# Fitting an antibody to a helix and its neighbouring loops

The site on this target, a carrier domain-containing protein from Alphaproteobacteria, posed a mixed chemical problem. Greasy side chains lay among serines, acids and exposed backbone, so a binder had to cover the former while replacing the hydrogen bonds that the latter made with water.

Target sequence: MKLNEDTLLSYLHETLSVSDVRVESTLFSSGLLDSVSMVNLLTFIEQAGGMVIRAEDVTLQNFDTPARILRFVEAAA

Starting antibody Fv: VH: QVQLQQWGAGLLKPSETLSLTCAVYGGSITGGYWSWIRQPPGKGLEWIGEIYTVGITIYNPSLKSRVTMSVDTSKNQFSLKVSSVTAADTAVYFCARFSGEYHALDVWGKGTTVTVSS VL: QSVLTQPPSASGTPGQRVSISCSGSSSNIGRHYVWWYQQLPGTAPKLLIFQNNKRPSGVPDRFSGSKSGTSASLAISGLRSEDEADYYCAAQDSSSFAAVFGTGTKVTVL

Structure prediction before any mutation:
Amino acid sequence: MKLNEDTLLSYLHETLSVSDVRVESTLFSSGLLDSVSMVNLLTFIEQAGGMVIRAEDVTLQNFDTPARILRFVEAAA
Amino acid sequence: QVQLQQWGAGLLKPSETLSLTCAVYGGSITGGYWSWIRQPPGKGLEWIGEIYTVGITIYNPSLKSRVTMSVDTSKNQFSLKVSSVTAADTAVYFCARFSGEYHALDVWGKGTTVTVSS
Amino acid sequence: QSVLTQPPSASGTPGQRVSISCSGSSSNIGRHYVWWYQQLPGTAPKLLIFQNNKRPSGVPDRFSGSKSGTSASLAISGLRSEDEADYYCAAQDSSSFAAVFGTGTKVTVL
């Protein structure tokens, strides 16, 4: 599976039931996702991105918007 | 249905490492969301952290530097370690399941009393 | 500071309605779902309310929750002696992925 803007937004909409999400939309800090939904999202990112997310990297700066997630994954590639 | 049984050393000296274990019965630990919460004597509840089976963890920021959680899938158990304990770590410690259905802590262990002496 | 404020106590006679407030901020209650827990003396907490106002299976409908702005409320109607317990609200907080609990309210049945 590929991780890009389209697949990430589709996952948020179709699997996590979060509609009207843009790349700049805040996810956890806005209350759109709870901690369980964030963990499911991080698991999806690991699988689709072919990577391991370390505990020290689990921060709002890295994961609280689709744009931040895509930047994090690109930098870790 | 799912039940949690917890254990660990209850009396510690300052600077020691607290170590607690929680066993999951009536269900698999795999794919679950597992939490630790503590309650100092006569006080309220404090969330410590949450672990998903494959090592994704979320910790209370005030405790993050001292806390490690882990999962042992072969034993169907998860664990908490708190390093460098002080009297402020004296509490009843609970393990709990975070339900994917309710999105809430719905199953709790009975608690383990931990006392940090002088 | 990431804590939700509750009155330390509340009381009522059997059959009455008791309400417990929970005061938070825009970073927790204002943006995240509220949970309520009952803790009988010497026991672990039990989930009473999730997603602001929903009850898990087995929780009587005399327990109800509500949320407005940055505050939440638990109501116990038809108060019974077995309702004497500590009650805690909880919510997740936007400043981190952490959950925060309320200060707790001891309900006494007179």

All structures and outcomes here were computed, not measured. Binder residues carry H: for the heavy chain or L: for the light chain, numbered sequentially along each, and target residues have no prefix. Each variant was compared with the template, the best design up to that point.

## F to V at position L:97

In CDR-L3, L:F97 rested against target residues F28, M38, V58, T59 and L60. With valine there, the antibody was predicted to bind more loosely. No reliable binding mode emerged, but valine was probably too short to span this largely hydrophobic patch.

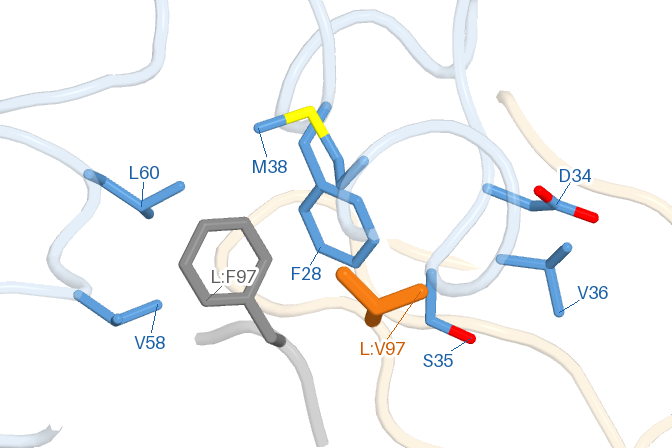
F to V at L:97, overlaid on the template's pose near F28, M38 and L60, with the old side chain gray, the new one orange and target residues blue. The close-ups each come from a single predicted structure, whose polar contacts are dashed; some don't hold up in repeat predictions, and the text doesn't count them.

## Q to R at position L:92

L:Q92 touched F28, D34 and S35, hydrogen bonding to the backbone and side chain of S35. The arginine variant looked like a worse binder in the prediction. Its placement was uncertain, though a long, charged side chain may have been unable to reproduce the amide's bonds, even with acidic D34 nearby.

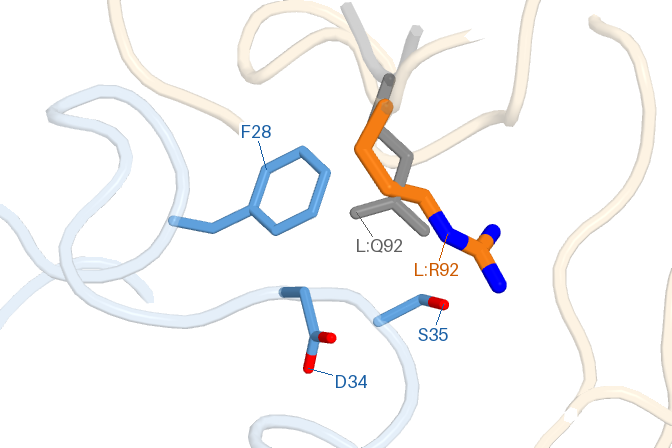
Q to R at L:92, overlaid on the template's pose near F28, D34 and S35.

## F to D at position L:97

This mutation put an acid in place of the ring lying against F28, M38 and V58 through L60. Relative to the template, it made a poorer predicted binder. The new contacts could not be established, but burying a charge among greasy residues would likely be costly.

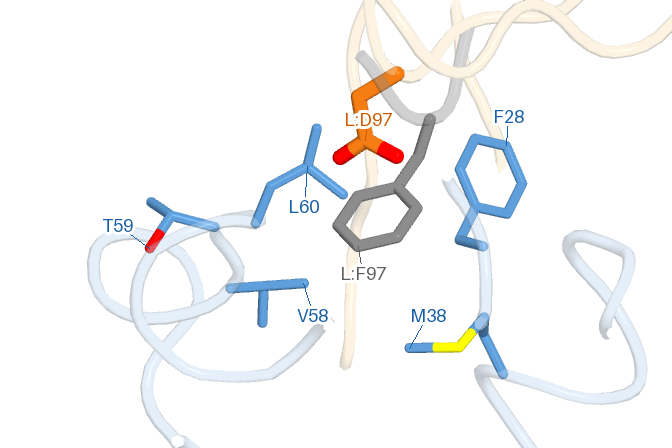
F to D at L:97, overlaid on the template's pose near F28, M38 and L60.

## S to N at position L:94

L:S94 sat against S29 and hydrogen bonded to its backbone. Asparagine was predicted to loosen binding. The modelled complex was unreliable, so one can only infer that the longer amide suited this close approach less well than a hydroxyl.

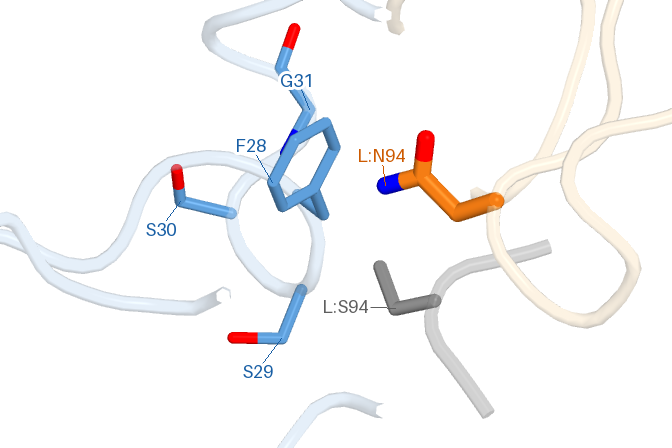
S to N at L:94, with F28, S29, S30 and G31.

## V to T at position H:54

H:V54, in CDR-H2, had no consistent contact with the target. The threonine variant looked like a better binder in the model and became the template. H:T54 only grazed T43, which explained little, although a hydroxyl may have suited this interface edge better than a methyl.

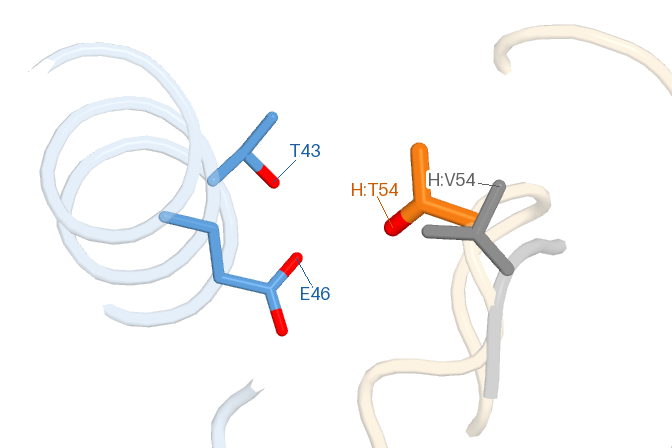
V to T at H:54, with T43 and E46.

## S to D at position L:96

L:S96 lightly brushed F28 and L60. Relative to the template, aspartate improved predicted binding and was carried forward. L:D96 settled against T59 and L60 and hydrogen bonded to the L60 backbone. Its carboxylate probably reached a backbone NH that serine could not.

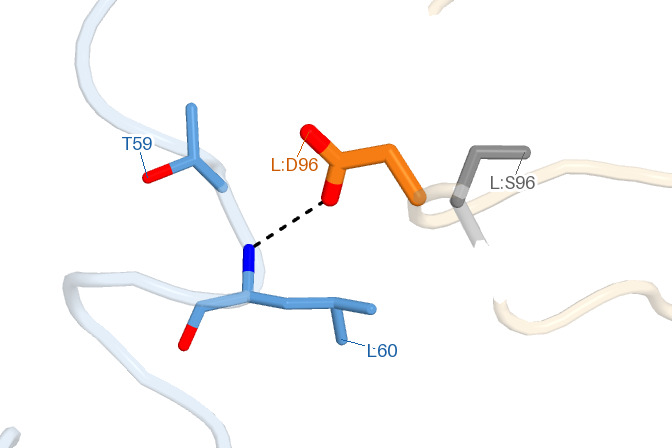
S to D at L:96, with T59 and L60.

## I to V at position H:58

H:I58, in CDR-H2, leaned on V39 in the target helix. Shortening it to valine was predicted to make binding far looser. H:V58 only skimmed the target's V39 and V58, suggesting that the missing carbon had been needed for close packing.

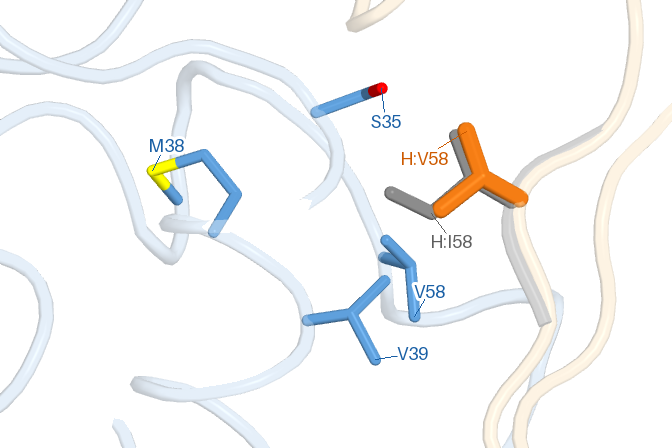
I to V at H:58, with target S35, M38, V39 and V58.

## H to F at position H:103

H:H103, in CDR-H3, hydrogen bonded to D34 and lay against D34 and V36. The phenylalanine variant looked like a far worse binder in the prediction. It had no dependable placement, plausibly because the new ring offered the acid no hydrogen bond.

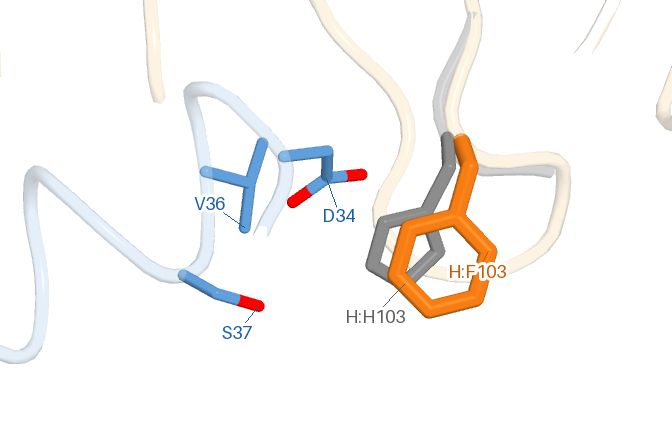
H to F at H:103, overlaid on the template's pose near D34, V36 and S37.

## D to T at position L:93

L:D93 made only glancing contact with F28. Relative to the template, threonine gave a poorer predicted binder. That faint contact persisted, but H:K64 lost its contact with E56, L:H32 its hydrogen bond to the F28 backbone, and L:D96 its packing against L60. Aspartate may therefore have acted indirectly, by shaping CDR-L3.

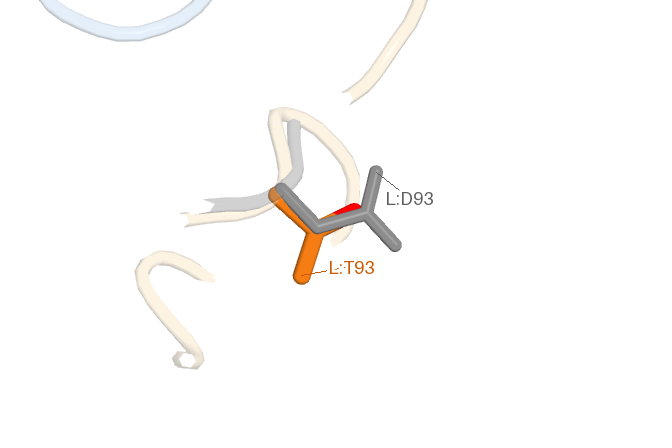
D to T at L:93, with no target residue close enough to draw.

## D to P at position L:96

L:D96 contacted T59 and L60 and bonded to the L60 backbone. With proline, binding was expected to be much looser. No trustworthy complex was obtained. Proline's side chain cannot accept a hydrogen bond, and its ring may also have distorted the loop.

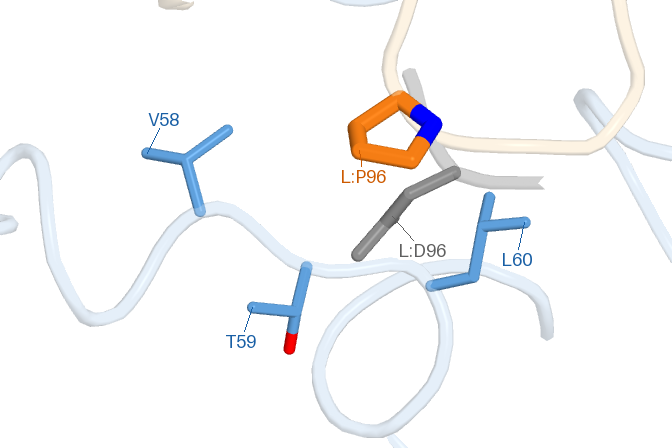
D to P at L:96, overlaid on the template's pose near V58, T59 and L60.

## I to L at position H:58

H:I58 still rested on V39. The leucine variant looked like a better binder in the model and became the template. H:L58 met S35 as well as V39, although L:D96 no longer packed against L60. Together with the valine result, this suggested that reach mattered, since leucine carries its branch farther from the backbone.

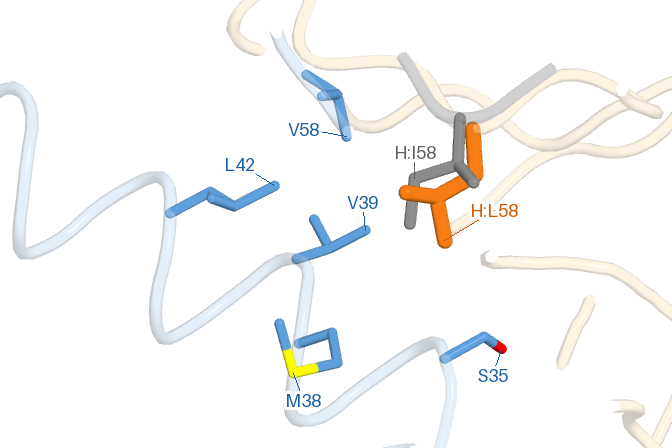
I to L at H:58, with S35, M38, V39 and L42.

## Q to E at position L:92

L:Q92 bonded to S35 while lying beside F28 and D34. Relative to the template, glutamate made a far poorer predicted binder. Its contacts were unresolved. Despite the similar shape, it removed a hydrogen bond donor and probably brought a repelling charge close to D34.

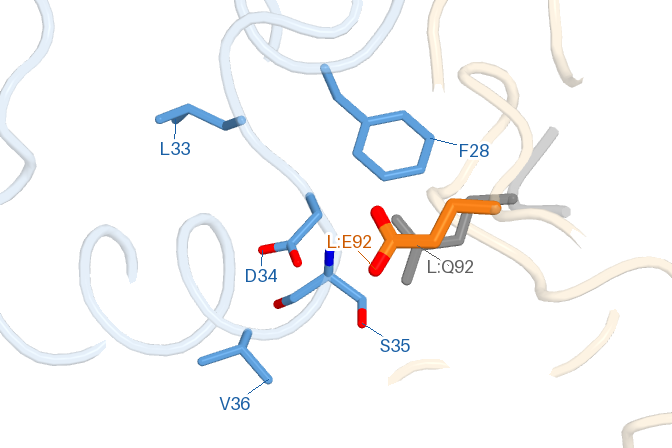
Q to E at L:92, overlaid on the template's pose near F28, D34 and S35.

## Q to H at position L:92

Histidine next replaced the same glutamine, the hydrogen bonding partner of S35. The antibody was predicted to bind far more loosely. No convincing arrangement appeared. Histidine can donate and accept hydrogen bonds, so the results at this position pointed to a need for glutamine's particular geometry as well as its polarity.

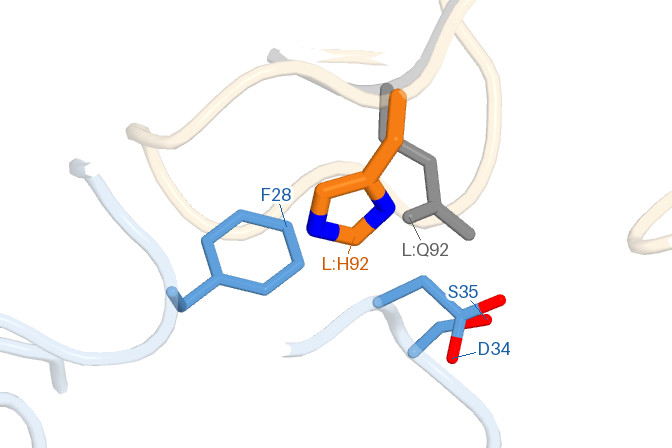
Q to H at L:92, overlaid on the template's pose near F28, D34 and S35.

## G to L at position H:100

H:G100, in CDR-H3, made no lasting target contact. The leucine variant looked like a much worse binder in the prediction. H:L100 reached M38 and L42, but the antibody sat differently on the target. The original fit may have depended on glycine's small size or backbone freedom, and new hydrophobic contacts did not compensate.

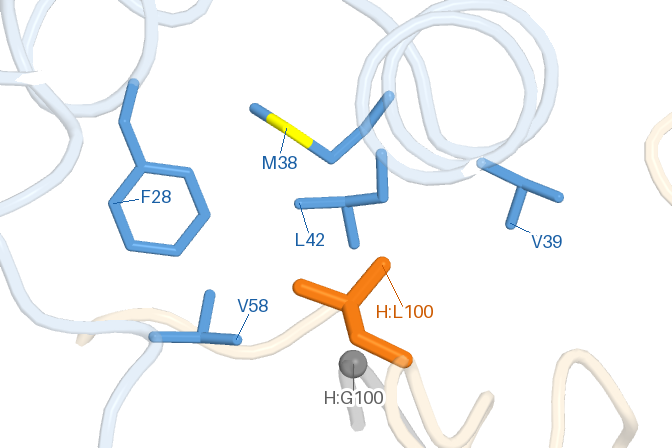
G to L at H:100, with the template overlaid on the new pose near M38, V39 and L42.

## D to V at position L:93

This mutation made L:D93, which scarcely met F28, nonpolar. Relative to the template, valine gave a far poorer predicted binder. The complex could not be modelled with confidence. Both valine and threonine remove the charge and branch next to the backbone, either of which might have unsettled the loop.

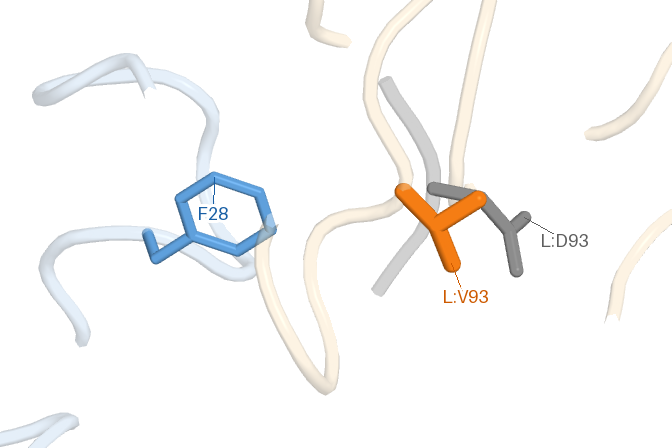
D to V at L:93, overlaid on the template's pose near F28.

## F to L at position H:98

H:F98, in CDR-H3, pressed against V36. Leucine was predicted to tighten binding and was kept. H:L98 still touched V36, and H:E50 gained contact with S35. Meanwhile, L:R31 left S30, L:H32 lost its bond to the F28 backbone, and L:D96 stopped packing against T59. The smaller side chain may have let the helix settle differently, but these contacts did not clearly explain the gain.

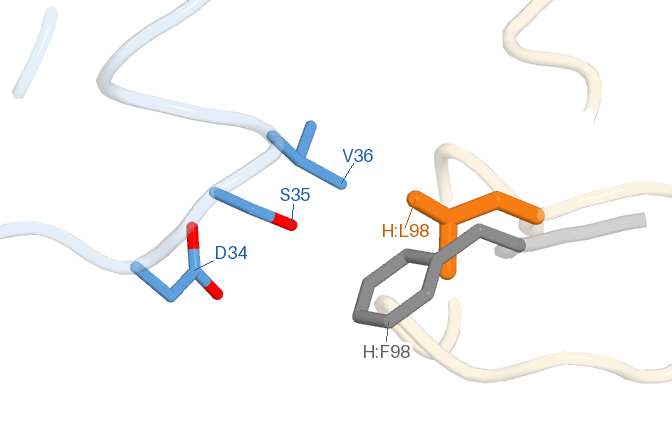
F to L at H:98, with D34, S35 and V36.

## F to L at position L:97

L:F97 still covered F28, M38, V58, T59 and L60. The leucine variant looked like a far worse binder in the model. Its position on the target was uncertain. Hydrophobicity alone seemed insufficient here, and the patch probably called for a broad, flat ring.

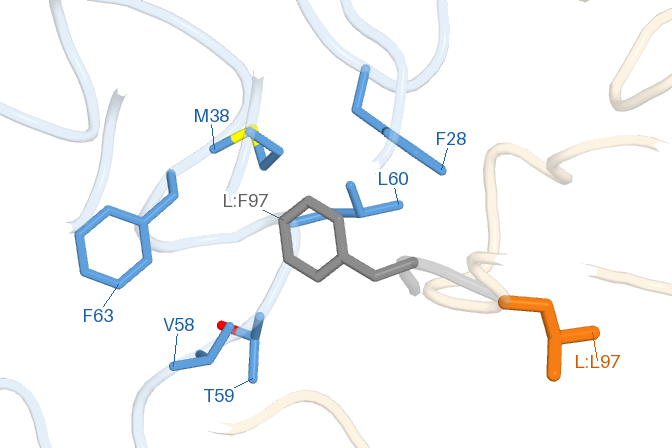
F to L at L:97, overlaid on the template's pose near F28, M38, L60 and F63.

## The resulting design

The best design combined V to T at position H:54, I to L at position H:58, F to L at position H:98 and S to D at position L:96. It was predicted to bind far better than the start, with a confidently modelled interface.

Final sequences: VH: QVQLQQWGAGLLKPSETLSLTCAVYGGSITGGYWSWIRQPPGKGLEWIGEIYTTGITLYNPSLKSRVTMSVDTSKNQFSLKVSSVTAADTAVYFCARLSGEYHALDVWGKGTTVTVSS VL: QSVLTQPPSASGTPGQRVSISCSGSSSNIGRHYVWWYQQLPGTAPKLLIFQNNKRPSGVPDRFSGSKSGTSASLAISGLRSEDEADYYCAAQDSSDFAAVFGTGTKVTVL

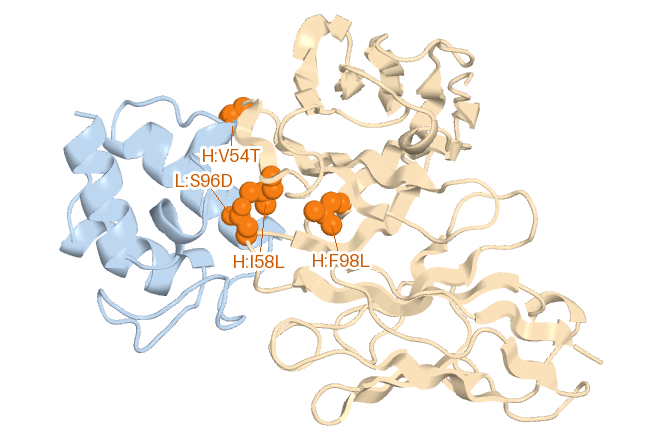
The final complex, with the target pale blue, the binder pale orange and the mutated side chains as orange spheres.

## What the target wanted from a binder

In CDR-L3, the predictions favored an aromatic ring at L:97 for the patch around F28, M38 and L60, and glutamine at L:92 for S35. They also preferred short polar side chains that bonded to target backbone: serine at L:94 for S29 and aspartate at L:96 for L60.

Along the helix, they favored histidine at H:103 for D34, leucines at H:58 and H:98 for V39 and V36, and threonine at the edge position H:54. H:Y33 bonded to N40, H:E50 to S35 and H:K64 to the backbone of target V58, while H:Y52 and H:I56 covered V39 and T43, though none of these was varied.

The predictions argued against shortening H:58, replacing the ring at L:97, exchanging the hydrogen bonding side chains at L:92, L:94 and H:103, or placing proline at L:96. They also favored leaving L:D93 and H:G100 alone, even though both hardly met the target.